# Designing a minibinder for the DUF6924 domain-containing protein of Adineta ricciae

Target sequence: MQQNNIFLIRTFWGKDTDEEFDCFQARLKSSSDNYYEFVQMGSKEQVNQLPPIEAYEWLKKNTFSEHLGELLVIFDETSSRDGSAVLLRIKPDKSDEHCQTIRSDPSRAWECNANLEICNMDWCEYVDWAGVSGGSLPFRPE

Starting binder: MPRERFENAEEKKAIMRRLRDRIRREFPGIDMDDVGALLKPYYLRLESEDEADAAIEEALAAVRRRAER

Computed backbone of the complex, before any changes:
Amino acid sequence: MQQNNIFLIRTFWGKDTDEEFDCFQARLKSSSDNYYEFVQMGSKEQVNQLPPIEAYEWLKKNTFSEHLGELLVIFDETSSRDGSAVLLRIKPDKSDEHCQTIRSDPSRAWECNANLEICNMDWCEYVDWAGVSGGSLPFRPE
Amino acid sequence: MPRERFENAEEKKAIMRRLRDRIRREFPGIDMDDVGALLKPYYLRLESEDEADAAIEEALAAVRRRAER
């Protein structure tokens, strides 16, 4: 089954953060040129303040498993301050990867998902890259 | 759990890993993260082993063009 969506969960709905979230969504979409659609899931009442693994568990209950891709994208409290995304690995059959997280500039999320989907990059390569990049995958200018 | 889909997906992934390994050998300095978008169209249309060789060569040609820019 081919997947064209990357799910997005906003877990931080702090006062006056809607503008930051709007910018975040724009940055997610700007580099993909409609290659993936980013689909926001969950209302404030459903997902506010959830840690990443609980956000994933909520998503799993609220969508079909065949629609889950390689990554879940999360806008959390840190996102509201620095613009970075959480990328959560979805790989139920590999316990040493599943539900691990890294941070990334939102502009890289679609390529990270694509590279994992097609086995062009391994998750450990992204983890290592984030680690040597100060904890977050950098902005992708091109 | 749709086991048949897993089995088909694994065969396709094996082909893509061969392509990745060839790209890394032929273009050792290339930014592998950068080429994923070039490769996804070939992944999406790959439906059989018979198509694999042609798809791999087309993908390598696209990567070569990117590397020469």

All structures and effects described here come from computation, and none has been measured in an experiment.

## p.Met16Phe

What does p.Met16Phe do in the binder's first helix?

The predicted effect is neutral, so the starting design remains the template, the best design so far and the basis for the next variant. Met16 packs against the target's Ile118, whereas phenylalanine only grazes it. Either hydrophobic side chain seems acceptable here.

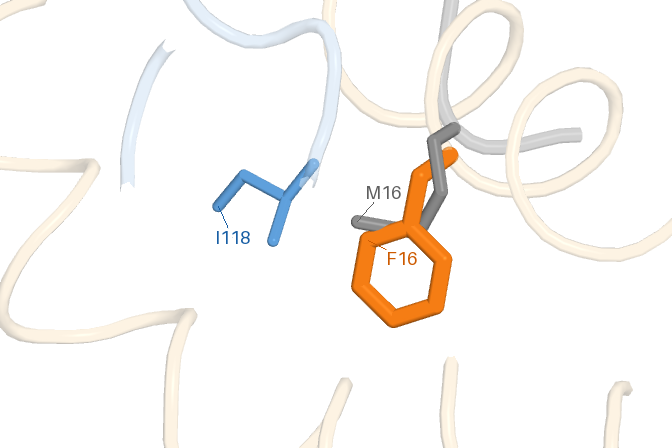
The p.Met16Phe swap beside the target's Ile118, with the old side chain gray, the new one orange and target residues blue. The close-ups each come from a single predicted structure, whose polar contacts are dashed; a bond that most other predictions lack is treated as absent in the text.

## p.Lys13Tyr and p.Arg20Glu

How does the first helix respond to p.Lys13Tyr together with p.Arg20Glu?

The predicted effect is negative, and the variant cannot be placed reliably on the target. In the template, Lys13 rests on the target's Cys119, while Arg20 packs on its Asn120 and forms a salt bridge with its Asp122. Glutamate could repel that aspartate, but the two swaps cannot be judged separately.

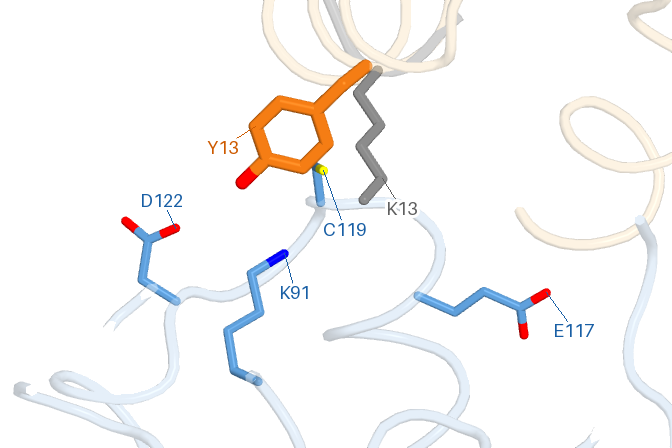
The p.Lys13Tyr swap, overlaid on the template's pose, near target residues Lys91, Glu117, Cys119 and Asp122.

## p.Arg20Lys

What happens with p.Arg20Lys, which keeps the positive charge?

This swap has a negative predicted effect and leaves the binding position uncertain. Charge alone is apparently insufficient: arginine's longer reach and broad guanidinium group may be needed to lie against the target's Asn120 while pairing with Asp122.

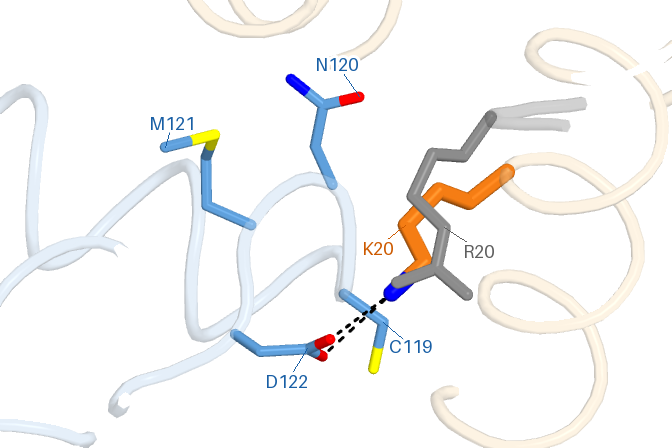
The p.Arg20Lys swap with target residues Cys119, Asn120, Met121 and Asp122.

## p.Leu38Phe

What comes of p.Leu38Phe in the binder's second helix?

The predicted effect is neutral, and the template stays. Neither leucine nor phenylalanine makes lasting contact with the target, so the larger ring probably has nothing to add.

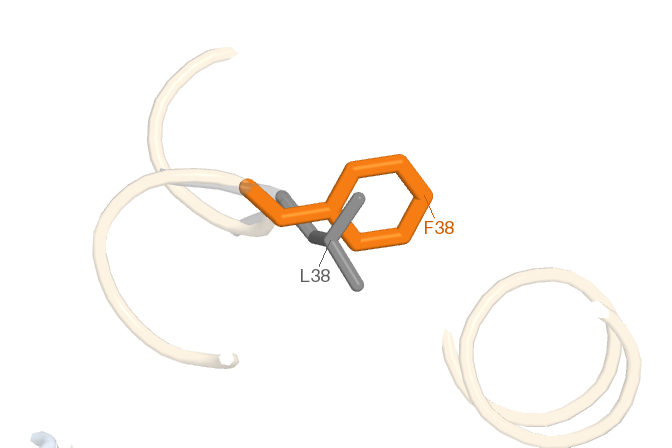
The p.Leu38Phe swap, with no target residue near enough to show.

## p.Gly36Leu

And p.Gly36Leu, on the same helix?

The predicted effect is positive, and this variant becomes the template. Gly36 offers only a backbone hydrogen bond to the target's Asn115. Leucine instead packs against Trp110, Glu111, Ala114, Asn115 and Ile118, probably filling space that glycine leaves empty. It also favors a helix more than glycine does.

The gain comes even though the binder's Asp33 loses its hydrogen bonds to the target's Asn115 and Tyr126 and its packing on Trp129.

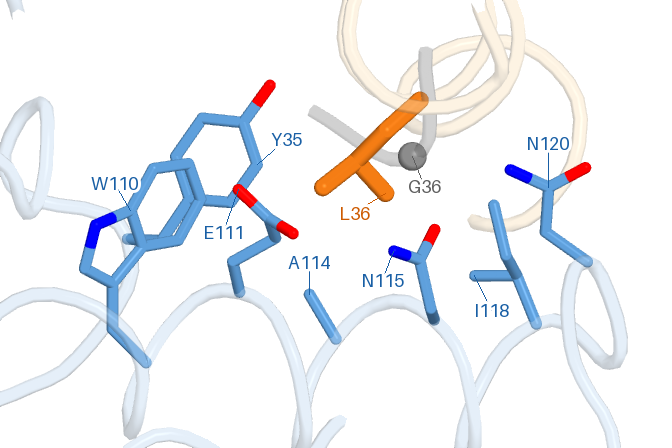
The p.Gly36Leu swap among target residues including Trp110, Glu111, Ala114, Asn115 and Ile118.

## p.Tyr43Val

How does p.Tyr43Val fare, further along the second helix?

Its predicted effect is strongly negative, with no dependable arrangement of the complex. Tyr43 lies against the target's Glu117 and Ile118. Valine is hydrophobic, but is probably too short to cover the same surface.

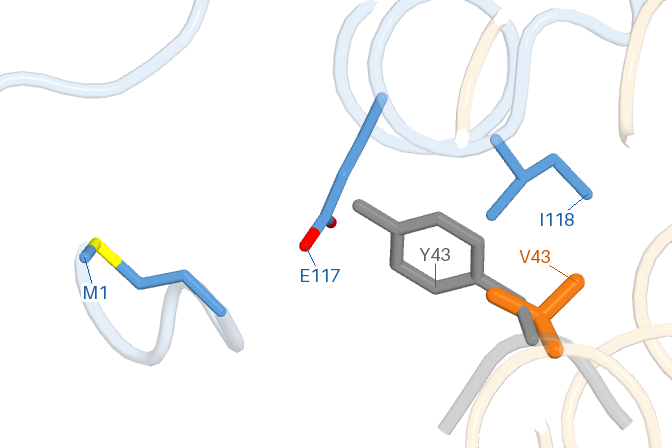
The p.Tyr43Val swap, overlaid on the template's pose, with target residues Met1, Glu117 and Ile118.

## p.Arg17Gln and p.Asp33Glu

What follows from combining p.Arg17Gln and p.Asp33Glu?

The pair has a strongly negative predicted effect, and the docking becomes unclear. Arg17 packs on the target's Cys119, while Asp33 forms a salt bridge with its Arg108 but sits near its like-charged Glu111. Glutamine may cover Cys119 less well, and a longer acid may worsen the repulsion. Either swap could be responsible.

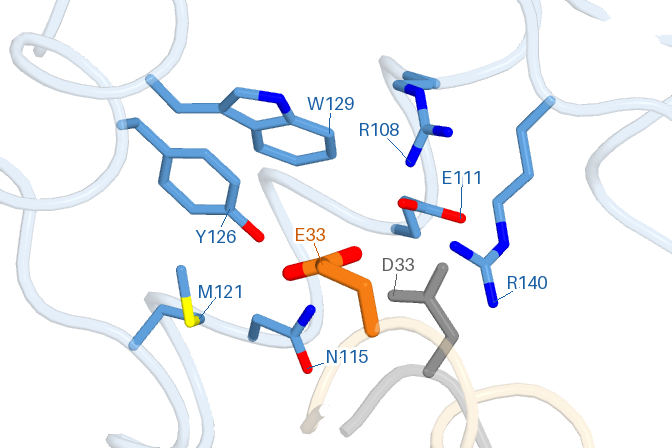
The p.Asp33Glu swap near target residues including Arg108, Glu111 and Asn115.

## p.Lys13Arg

What does p.Lys13Arg change?

The effect is predicted to be negative. In the current template, Lys13 forms a salt bridge with the target's Glu70 and packs on Cys119. Arginine keeps the packing but loses the bridge, suggesting that its bulkier tip fits less well. The binder's Leu44 also loses touch with the target's Gln2.

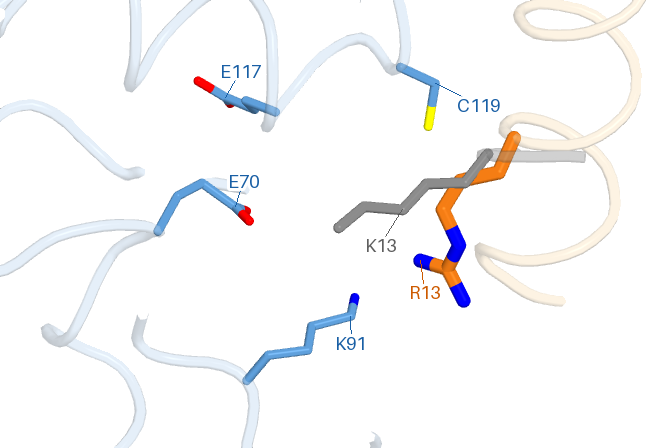
The p.Lys13Arg swap with target residues Glu70, Lys91, Glu117 and Cys119.

## p.Arg20Tyr

How does an aromatic ring, introduced by p.Arg20Tyr, compare?

Here the predicted effect is strongly negative, and no trustworthy placement emerges. Tyrosine cannot replace the salt bridge to the target's Asp122, and its rigid ring may sit poorly against Asn120. Together with the lysine result, this suggests that both charge and shape matter.

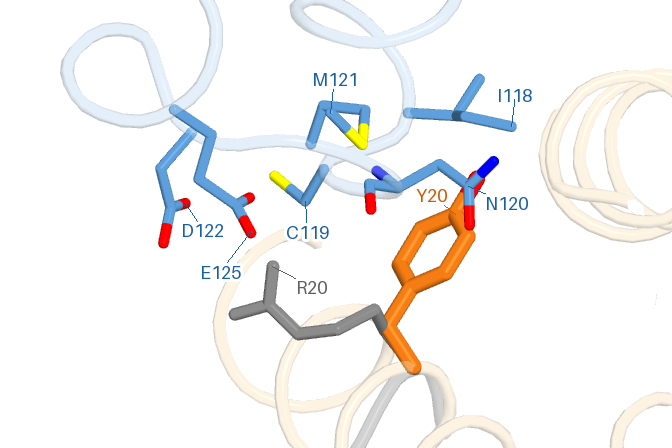
The p.Arg20Tyr swap, overlaid on the template's pose, near target residues including Cys119, Asn120 and Asp122.

## p.Met16Asp

What is the result of p.Met16Asp?

A strongly negative effect is predicted, with the binder's position left in doubt. Methionine's contact with the target's Ile118 is hydrophobic, and aspartate would bring a short, charged group to that spot. Since phenylalanine is tolerated, the requirement seems to be nonpolar character more than an exact shape.

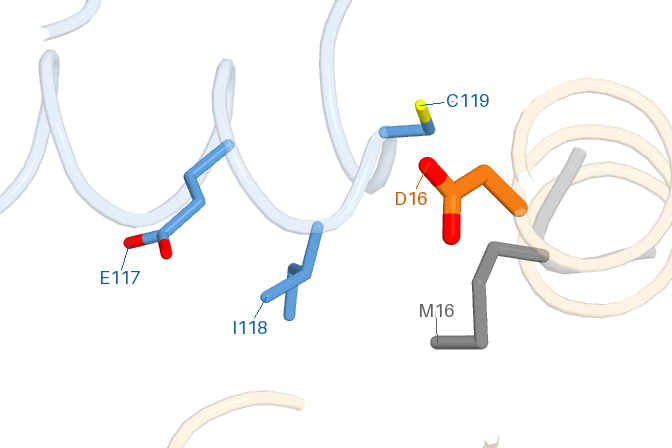
The p.Met16Asp swap, overlaid on the template's pose, beside target residues Glu117, Ile118 and Cys119.

## p.Arg17Lys and p.Leu44Thr

How do p.Arg17Lys and p.Leu44Thr perform together?

Their predicted effect is negative. Lys17 packs on the target's Cys119 as arginine does, but Thr44 lacks leucine's contact with the target's Gln2. Elsewhere, the binder's Met32 gains packing on Asn120 and its Asp33 regains a hydrogen bond to Asn115. These mixed changes do not clearly explain the decline or tie it to one swap.

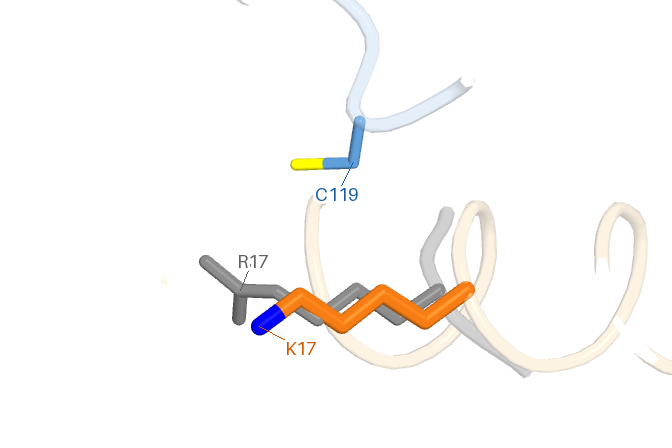
The p.Arg17Lys swap beside the target's Cys119.

## p.Met32Phe and p.Leu39Val

What about p.Met32Phe with p.Leu39Val, both in the second helix?

The predicted effect is strongly negative, and the complex has no reliable geometry. Met32 packs on the target's Met121 and hydrogen-bonds through its backbone to Asn120, while Leu39 just brushes the target's Ile118 and Asn120. A stiff ring might crowd the first site, or valine might weaken the helix, but neither is tested alone.

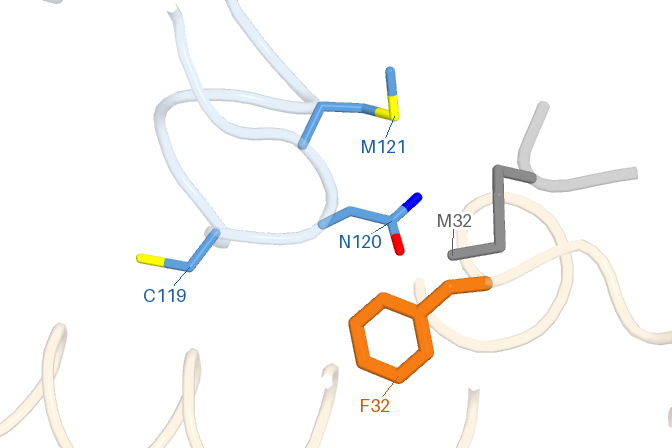
The p.Met32Phe swap, overlaid on the template's pose, with target residues Cys119, Asn120 and Met121.

## p.Arg20Lys and p.Met32Glu

What happens when p.Arg20Lys is paired with p.Met32Glu?

For this variant the predicted effect is strongly negative, and its placement is unresolved. Lysine, already unfavorable in the starting design, again replaces the arginine that pairs with the target's Asp122. Glutamate may add to the cost by putting a charge where methionine packs on the target's Met121.

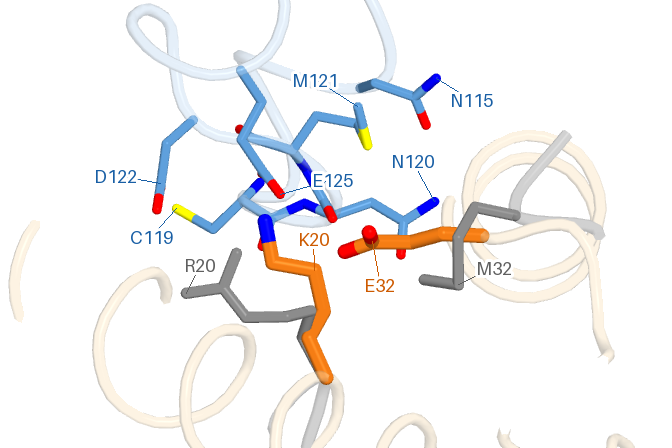
The p.Arg20Lys and p.Met32Glu swaps, overlaid on the template's pose, near target residues including Asn120, Met121 and Asp122.

## p.Lys13Arg and p.Tyr43Phe

How does p.Lys13Arg combine with p.Tyr43Phe?

The combination has a strongly negative predicted effect and gives no convincing docking. On this same template, arginine alone loses the bridge to the target's Glu70 but does less harm. Removing the hydroxyl of Tyr43 therefore seems to cost something too, at least alongside Arg13, perhaps because a polar tip suits the target's neighboring Glu117.

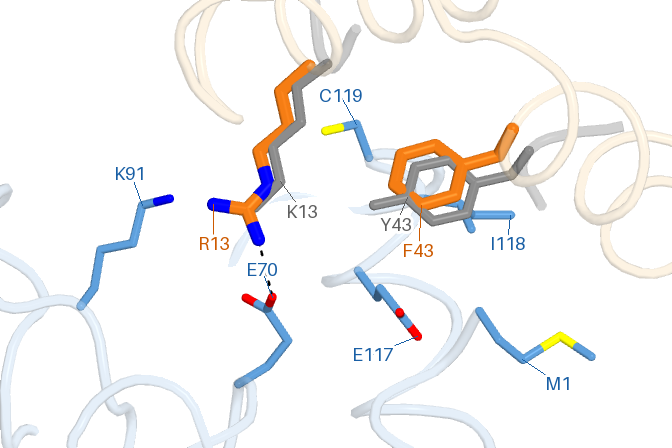
The p.Lys13Arg and p.Tyr43Phe swaps with target residues including Glu70, Glu117, Ile118 and Cys119.

## p.Asp33Ser

What does p.Asp33Ser do near the start of the second helix?

The predicted effect is positive, and Ser33 joins Leu36 in the new template. Aspartate pairs with the target's Arg108 but lies close to its negatively charged Glu111. Serine gives up the salt bridge, packs on Glu111 and hydrogen-bonds to both Glu111 and Asn115. The binder's Met32 also gains packing on the target's Asn120.

Turning a repulsion into a hydrogen bond appears to be worth more than the lost bridge.

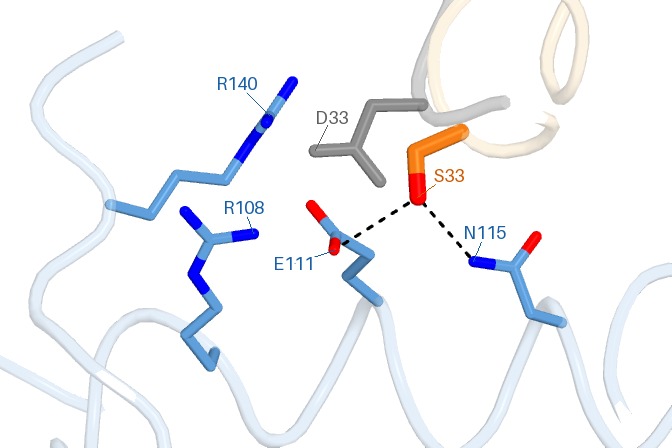
The p.Asp33Ser swap with target residues Arg108, Glu111, Asn115 and Arg140.

## p.Lys40Tyr and p.Ile56Val

What comes of p.Lys40Tyr in the second helix with p.Ile56Val in the third?

Together they have a positive predicted effect, and both are carried forward. By this stage Lys40 packs only on the target's Tyr35. Tyrosine keeps that contact, extends over Glu117 and Ile118, and hydrogen-bonds to Glu117, as the binder's Tyr43 now does too. In exchange, the binder's Glu10 loses a salt bridge to Lys91, and its Ser33 loses the packing on Glu111 and the bond to Asn115.

Neither residue at binder position 56 contacts the target steadily. Tyr40 is thus the likelier contributor, though it is not tested alone.

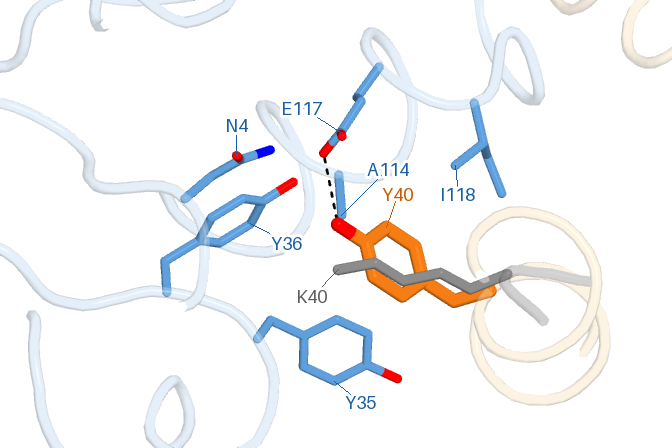
The p.Lys40Tyr swap among target residues including Tyr35, Tyr36, Glu117 and Ile118.

## p.Ala9Asp and p.Met16Phe

How does p.Ala9Asp with p.Met16Phe affect the first helix?

The predicted effect is positive, and the template takes up both swaps. Neither Ala9 nor Asp9 makes steady contact with the target, and Phe16 only skims the target's Ile118 and Cys119, where methionine packs on Ile118.

Other binder residues change more. Lys13 gains a hydrogen bond to the target's Glu117 backbone and escapes the like charge of Lys91. Arg20 gains a bond to the Cys119 backbone and Tyr40 one to Tyr36, while Tyr43 loses its bond to the Glu117 side chain.

The binder may be settling slightly differently. Phe16 alone is neutral in the starting design, so the gain could reflect Asp9, the pair or the changed template.

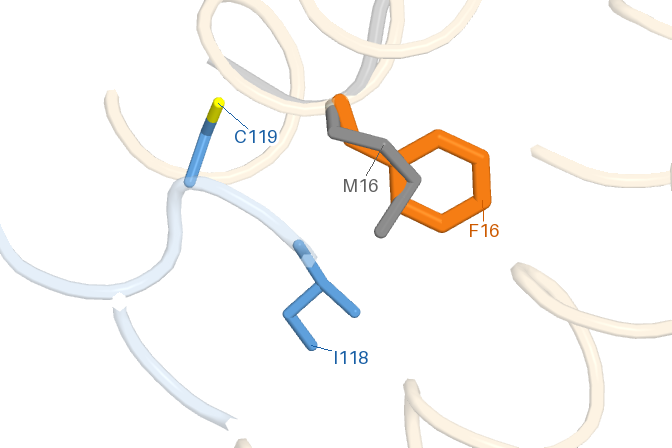
The p.Met16Phe swap beside target residues Ile118 and Cys119.

## The resulting design

Which design comes out best?

The last variant does, carrying p.Ala9Asp, p.Met16Phe, p.Asp33Ser, p.Gly36Leu, p.Lys40Tyr and p.Ile56Val. Its predicted effect relative to the start is strongly positive, and its interface is modelled with confidence.

Final binder: MPRERFENDEEKKAIFRRLRDRIRREFPGIDMSDVLALLYPYYLRLESEDEADAAVEEALAAVRRRAER

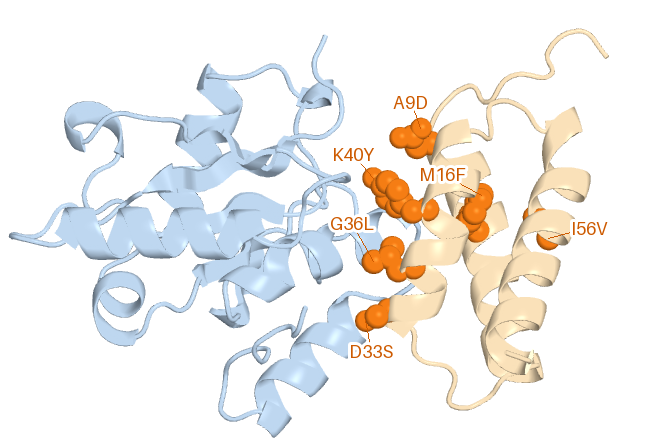
The whole final complex, with the target pale blue, the binder pale orange and side chains that differ from the start as orange spheres.

So what does this target want from a binder?

The predictions favor two helices that cover the target's stretch from Trp110 to Glu125. On the binder's second helix, they favor leucine at 36 against Trp110, Ala114 and Ile118, and tyrosines at 40 and 43 over Glu117 and Ile118. Position 33 suits a small, neutral hydrogen-bond donor facing Glu111, and Met32 is best kept against Asn120 and Met121.

On the first helix, they favor basic residues along the target's Cys119 and Asn120 and the surrounding acids: Lys13 for Glu70, Arg17 against Cys119, Arg20 for Asp122 and Arg24 for Glu125, though Arg24 is never varied. Position 16 suits a hydrophobic side chain.

The predictions argue against an acid at 16 or 33, a small side chain at 43 and any of the tested replacements for Arg20. Even exchanging lysine and arginine is unfavorable at 13 and 20, where shape seems to matter alongside charge.